Side-chain swaps in a minibinder against a receiver domain

The target was a response regulator receiver domain-containing protein from Pleomorphomonadaceae, and the sequence used may be one domain of it. Its binding site spanned a helix, a strand and nearby loops.

Target sequence: MTLRNILIVEDDPIFAMDLADMAWEAGCTPIGPAHCLQGALELASRHPIDLAVIDVNLSDGRTGLAVARLVQEQYGVRTIVLSGELPDPSALKAHEHVFVRKPVPPHVIREILAARPVDPDHAAAA

Starting 67-residue minibinder: PTQEEILRTPEGRRNYRRFVRRAERAMSDPKAREKYPFFSDETWAMARERMEEMKAAARRVEGERAA

Structure prediction before any mutation:
């Protein structure tokens, strides 16, 4: 099992509870939620994070894209980026970040959390 | 969509009831709260606030349906 600690970056408490429950169901430990960029980086600095689930829109705007970039760059964390809008393909590298359109079917997240990466530096082809 | 628009659908009402039940239990029962060990006081305050907003919206929607 390579996915152990799942960082949740989400300012909607309804969805944050759902994500936490899904992490527990997958045998993972949910960390968070962080509601903004600063909170997300603080948690990432304090805990080993294997995967981050990040809403693009947080309490003060589209800071979720910056979270995704920074945690990947600083800690090598792969990210699942949740967006209600079509993401700009040039904003983040596709193989380091997986984009999921909201509303998110629960099975999509469960399947991602159940998956084991073969190589942390190798993402599934887009 | 607005809280009221979501609550006018059967799916929206089910999600609302599930969330409220989970949130209330976690706030009152330490064993239920242990499922969310990393939830901060700020997160719980946000959950309480959202729960109250949804309850108010549900009452408005129920008033419309009863009229």
């Amino acid at each position: 099992m390579t996915l152990r600690n799942i960082l949740i970056v989400e300012d909607d408490p309804i969805f944050a509870m759902d994500l936490a429950d899904m992490a527990w169901e997958a045998g993972c430990t949910p960390i968070g939620p962080a509601h903004c960029l600063q909170g997300a980086l603080e948690l990432a600095s304090r805990h080993p994070i294997d995967l981050a689930v990040i809403d693009v829109n947080l309490s003060d705007g589209r800071t979720g894209l910056a979270v995704a970039r920074l945690v990947q760059e600083q800690y090598g964390v792969r990210t699942i980026v949740l967006s209600g809008e079509l993401p700009d393909p040039s904003a983040l590298k596709a193989h380091e970040h997986v984009f999921v359109r909201k509303p998110v079917p629960p099975h999509v997240i469960r399947e991602i959390l159940a998956a084991r990466p073969v190589d942390p530096d190798h993402a599934a082809a887009a | 969509p607005t809280q009221e628009e979501i609550l006018r659908t059967p799916e929206g009402r089910r999600n609302y009831r599930r969330f409220v039940r989970r949130a209330e239990r976690a706030m009152s029962d330490p064993k239920a709260r242990e499922k969310y060990p990393f939830f901060s006081d700020e997160t719980w305050a946000m959950a309480r606030e959202r729960m109250e907003e949804m309850k108010a919206a549900a009452r408005r929607v129920e008033g419309e349906r009863a009229a």

All structures and binding effects described here were predicted by computer, and none was measured in a laboratory. Each design was made from the best one so far, called the baseline, and its swaps were carried forward only if it outperformed that baseline. Target residues are marked as such; all others belong to the binder.

The first design was A47→M, at a helical alanine that only grazed target P13. Predicted binding was essentially unaffected, so the baseline stayed. The methionine rested against target P13 and M17, and A23 also reached target M17, but M46 left target D11. The added packing brought no evident benefit.

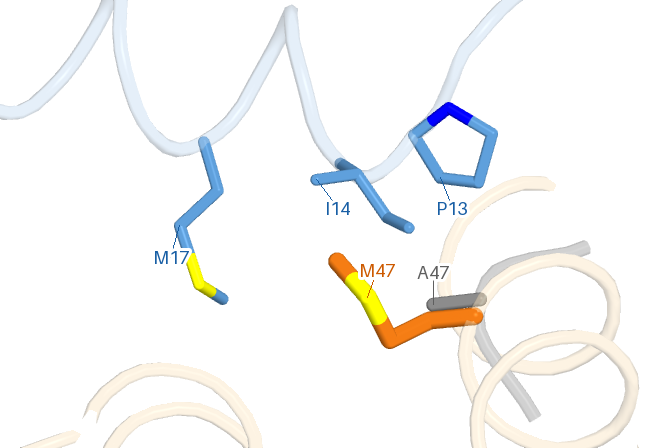
A47→M beside target P13, I14 and M17, with the old side chain gray, the new one orange and target residues blue. Throughout, dashed lines are the polar contacts of just the one model drawn; only those that persist from model to model count as bonds in the text.

In A23→S + Y36→F, the alanine had brushed target M17, while the loop tyrosine had lain against target M17, A20 and D21, hydrogen bonding to the last. This variant was a weaker binder in the prediction. Serine changed little, and phenylalanine kept target M17 and A20 but lost D21. The missing hydroxyl was a likely cause, though neither swap was tested alone.

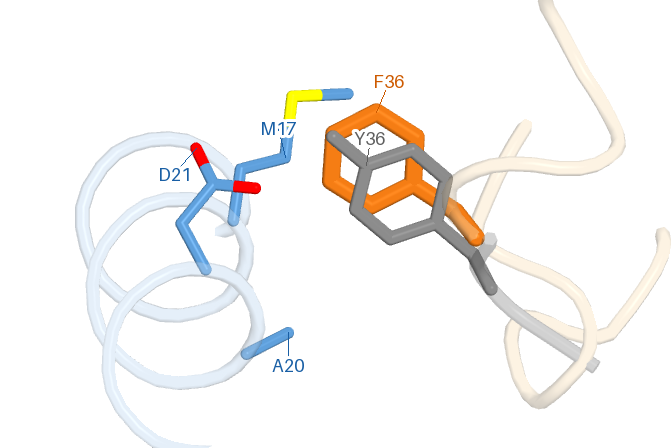
Y36→F beside target M17, A20 and D21.

Y36→L replaced the same tyrosine on its own. Computed binding strength seemed lower than the baseline's. Leucine reached only target A20, and its neighbors lost a salt bridge to target D21 and packing against target W24. The tyrosine probably helped position the surrounding loop.

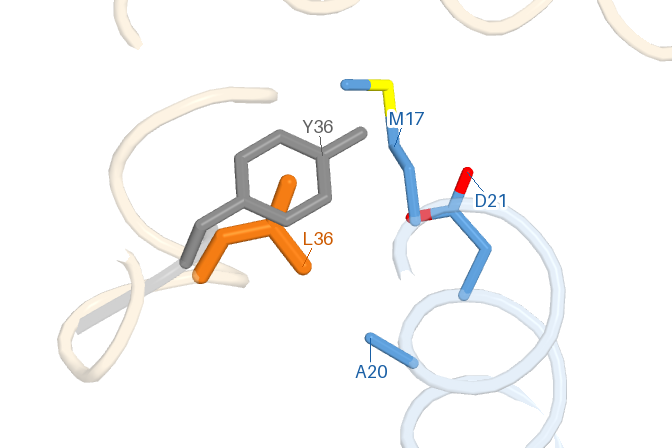
Y36→L beside target M17, A20 and D21.

F38→L + M54→R changed a loop phenylalanine touching target I31, G32 and H47, and a helical methionine touching target I14. The prediction was for greatly weakened binding. L38 retained only target I31, while R54 paired with target D12. The new salt bridge apparently could not make up for packing lost at one or both positions.

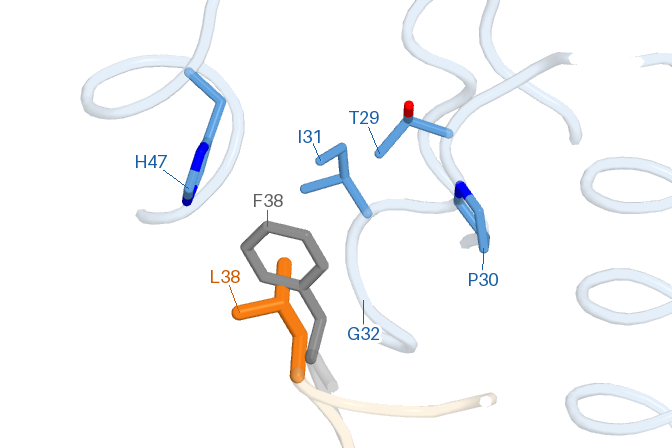
F38→L beside target I31, G32 and H47.

Y36→P + F39→L removed the tyrosine over the target helix and a loop phenylalanine contacting target A16, M17 and P33. The computed verdict was a large loss. The binder could not be placed reliably, so its new contacts were unknown. Losing two rings while constraining the backbone may have disrupted the loop.

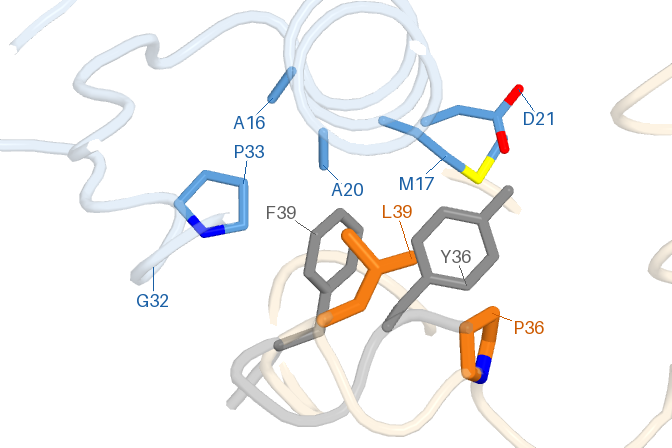
Y36→P + F39→L with target A16, M17, A20, D21 and P33.

A23→M + T43→A altered the alanine near target M17 and a helical threonine that touched target P33 and hydrogen bonded to target H35. Modelled binding suffered. M23 settled against target M17, but A43 held only target P33. Losing the histidine contact plausibly outweighed the extra packing.

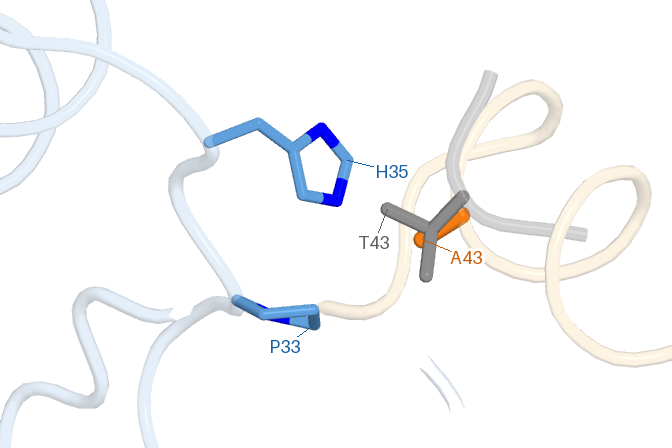
T43→A beside target P33 and H35.

F38→H + F39→E replaced both loop phenylalanines, which had covered a patch including target M17, I31 and P33. The result was predicted to be a weaker binder. It took a different pose, with H38 lacking a stable partner and E39 touching target I14 near the like-charged target D12. Polar side chains probably suited the largely nonpolar patch poorly.

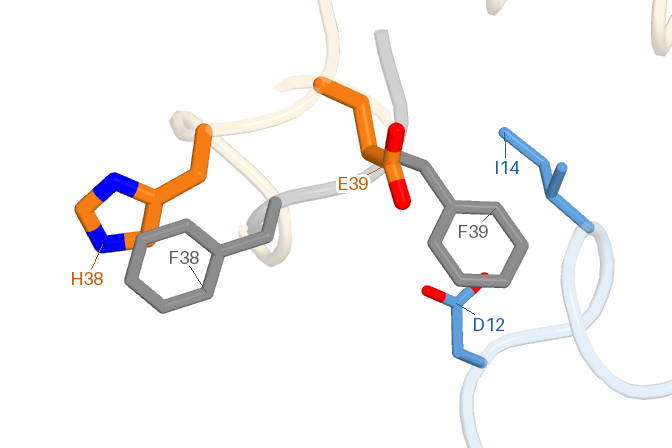
F38→H + F39→E with target D12 and I14, the old binder laid onto the new pose.

E42→Y + R50→I lay in the binder's last helix. The glutamate had touched target H35; the arginine had leaned on target P13 and I14 and paired with target D12. Expected binding strength was far below the baseline's. No dependable pose emerged, leaving the cause unresolved.

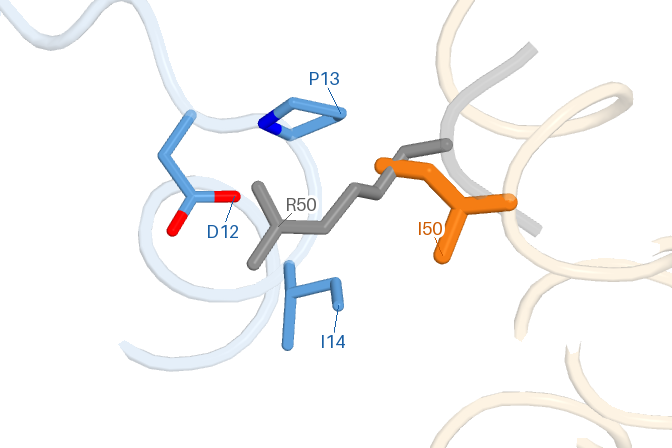
R50→I with target D12, P13 and I14.

F38→E + R65→P changed the ring beside target I31 and a helical arginine with no lasting target contact. The calculation called binding much weakened, and the pose was uncertain. Either a charge against nonpolar surface or a helix-breaking proline could have contributed.

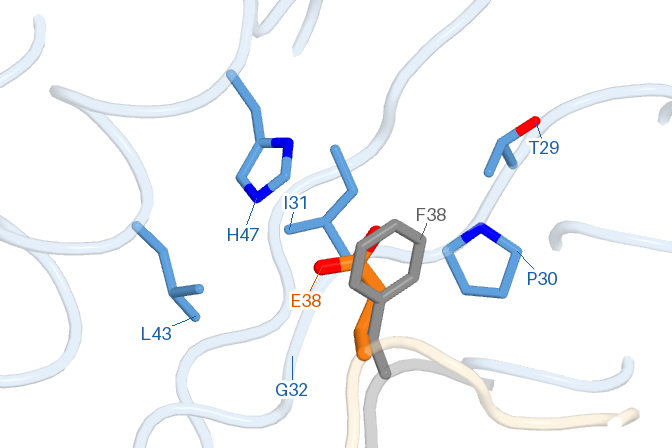
F38→E near target I31, G32 and H47, the variant laid onto the earlier design's pose.

Y36→W enlarged the ring lying on target M17, A20 and D21. The predicted verdict was a loss. Tryptophan hydrogen bonded to target D21 and the backbone of target M17, yet lost target A20. This suggested that the position needed tyrosine's shape as well as a hydrogen bond donor.

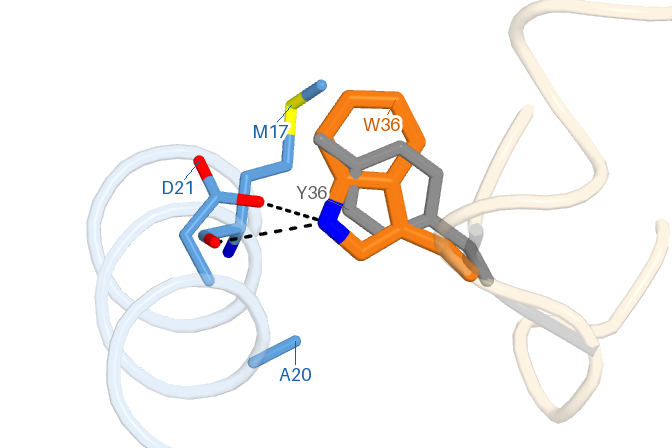
Y36→W beside target M17, A20 and D21.

Y36→K put a flexible, positive side chain where tyrosine had bonded to target D21. Predicted binding suffered severely, and no trustworthy pose was found. An opposite charge for the aspartate was apparently no substitute for a fitted ring.

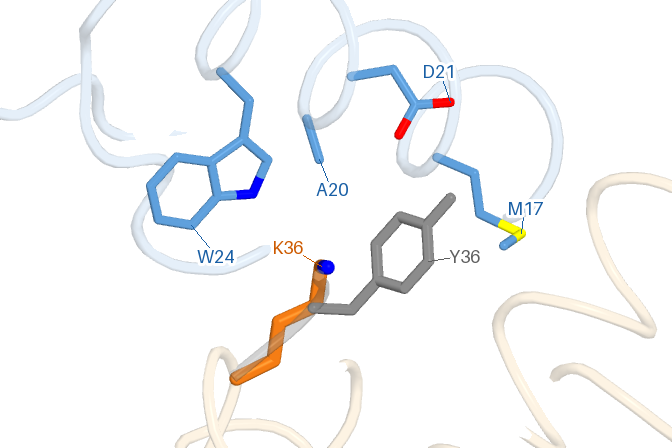
Y36→K near target M17, A20, D21 and W24, the variant laid onto the earlier design's pose.

F38→E + A47→D replaced the ring at target I31, G32 and H47 and the alanine near target P13. The variant was modelled as a much weaker binder, with no reliable placement. Both carboxylates would have faced nonpolar parts of an already acidic site, a plausible reason.

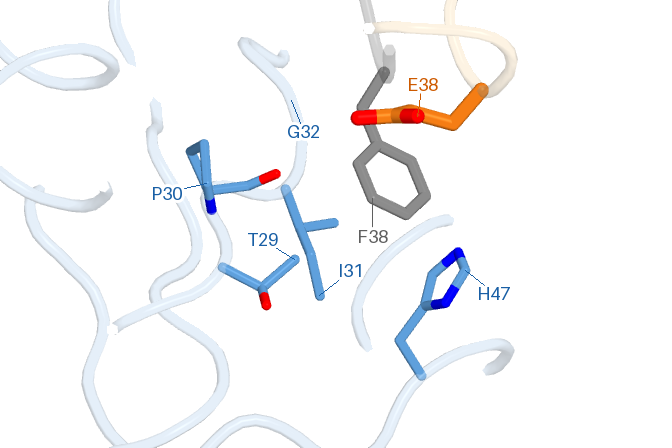
F38→E near target I31, G32 and H47, the variant laid onto the earlier design's pose.

K35→P changed a loop lysine that formed a salt bridge with target D21 and a backbone hydrogen bond to target W24. Computed binding strength seemed higher, and this became the baseline. P35 and E34 now lay against target W24 in place of P37, and F38 reached target T29. Proline may have stiffened the loop in a useful shape while offering its ring to the tryptophan.

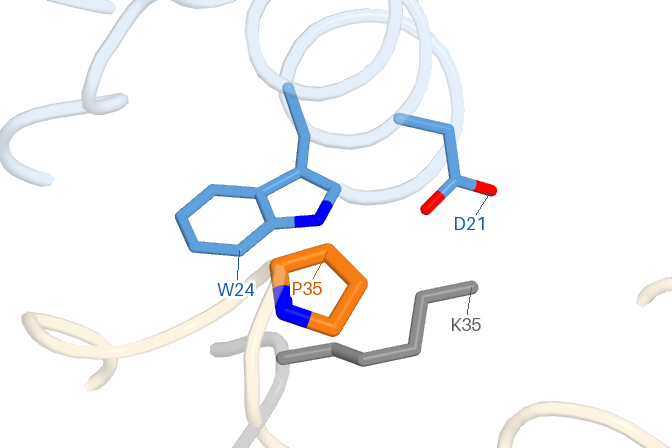
K35→P beside target D21 and W24.

R22→K + Y36→I altered a helical arginine that touched target M17 and bridged target D18 and D21, along with the tyrosine sharing target D21. The prediction was for sharply weakened binding. No pose was secure, but disturbing both partners of that aspartate might have been responsible.

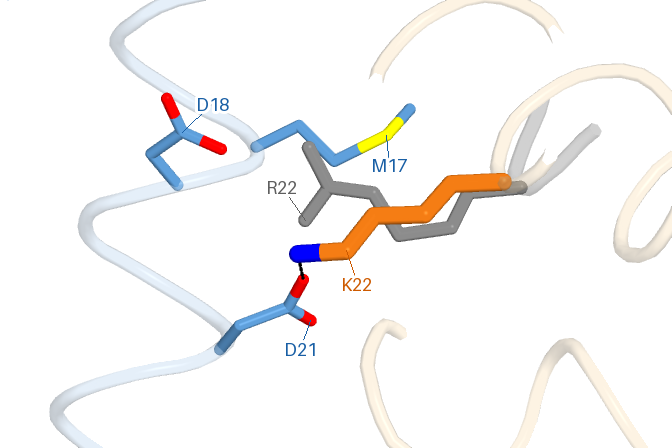
R22→K with target M17, D18 and D21.

S40→L replaced a loop serine that scarcely met target H35. The modelled verdict was a loss. Leucine found no consistent partner, and F38 slipped off target T29. The small serine may have mattered mainly to the loop's shape.

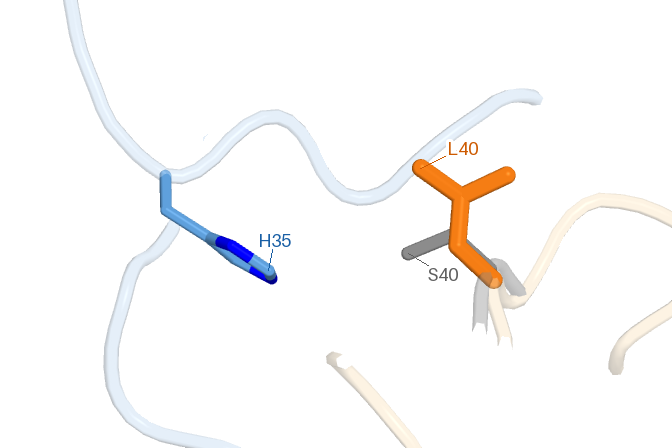
S40→L near target H35.

F38→Y + A47→V modified the ring then touching target T29, I31 and H47, and the alanine near target P13. Predicted binding improved, and both swaps joined the baseline. Y38 kept those contacts and added target G32, while V47 met target M17. Modest enlargement probably tightened the fit, though neither swap could be credited separately.

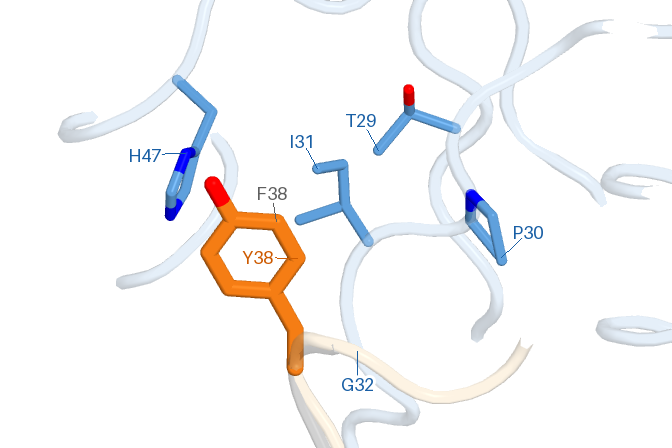
F38→Y beside target T29, I31, G32 and H47.

In P37→R + F39→L, the proline had rested on target P30, and the phenylalanine on target M17, A20, G32 and P33. This design was computed to be a weaker binder. R37 merely skimmed target T29. L39 kept a backbone hydrogen bond to target G32 but packed against only target P33, and T43 lost its hold on target P33 and H35. Leucine was perhaps too small to span the patch, although losing the proline could also have mattered.

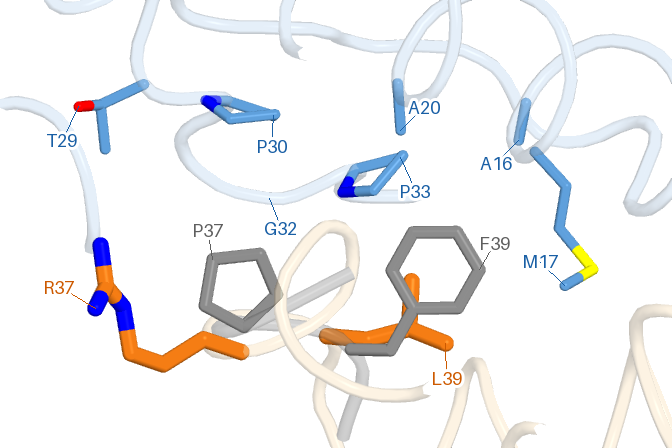
P37→R + F39→L with target M17, A20, T29, P30, G32 and P33.

L7→I + F19→R changed a first-helix leucine without a regular target contact and a second-helix phenylalanine on target I14 and M17. Modelled binding strength appeared higher, and both swaps were kept. I7 remained unengaged, while R19 retained target I14 and formed a salt bridge with target D18. R22 gained a hydrogen bond to the backbone of target I14, although R50 lost its bridge to target D12. Better charge matching was a plausible explanation, but the arginine was not tested alone.

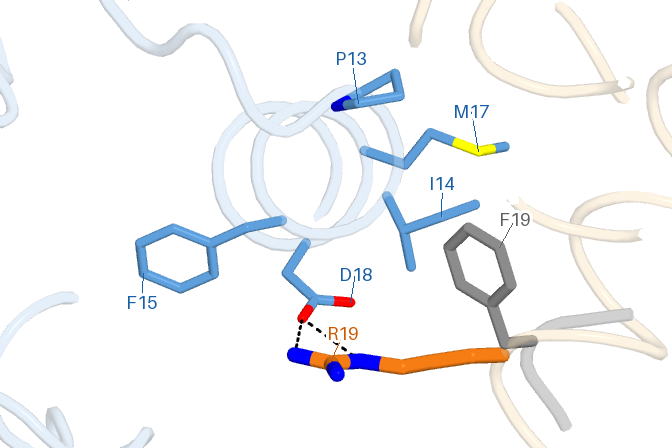
F19→R beside target I14, M17 and D18.

T43→I + M54→I replaced the threonine bonded to target H35 and a methionine by then only brushing target I14. The calculation called binding weakened. I43 kept target P33 but lacked the hydroxyl for target H35, and I54 stayed marginal. F39 also lost its backbone bond to target G32. The missing hydrogen bonds probably outweighed the restored bridge from R50 to target D12.

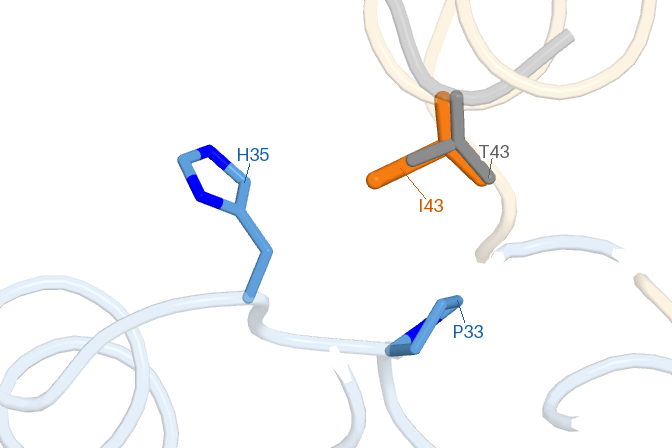
T43→I beside target P33 and H35.

The best design therefore carried L7→I + F19→R + K35→P + F38→Y + A47→V. It was predicted to be far better than the starting design, with a confidently modelled interface.

Final sequence: PTQEEIIRTPEGRRNYRRRVRRAERAMSDPKAREPYPYFSDETWAMVRERMEEMKAAARRVEGERAA

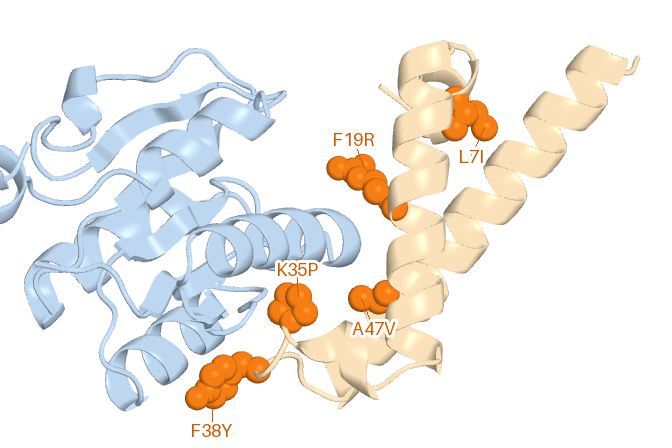
The final complex, with the target pale blue, the binder pale orange and side chains that differ from the start as orange spheres.

For this target, the predictions favored a binder loop rich in rings: prolines at 35 and 37 against target W24 and P30, tyrosine at 36 on target M17, A20 and D21, an aromatic residue at 38 along the target strand, and phenylalanine at 39 between target M17 and P33. On one flank they favored arginines at 19 and 22, facing the acidic patch of target D18 and D21. On the other they favored serine at 40, threonine at 43 to hydrogen bond with target H35, a nonpolar residue such as valine at 47, and R50 lying across target P13 and I14. They disfavored replacing Y36, and designs that shrank the rings at 38 or 39, put acids against the nonpolar patch, or removed the hydroxyl at 43.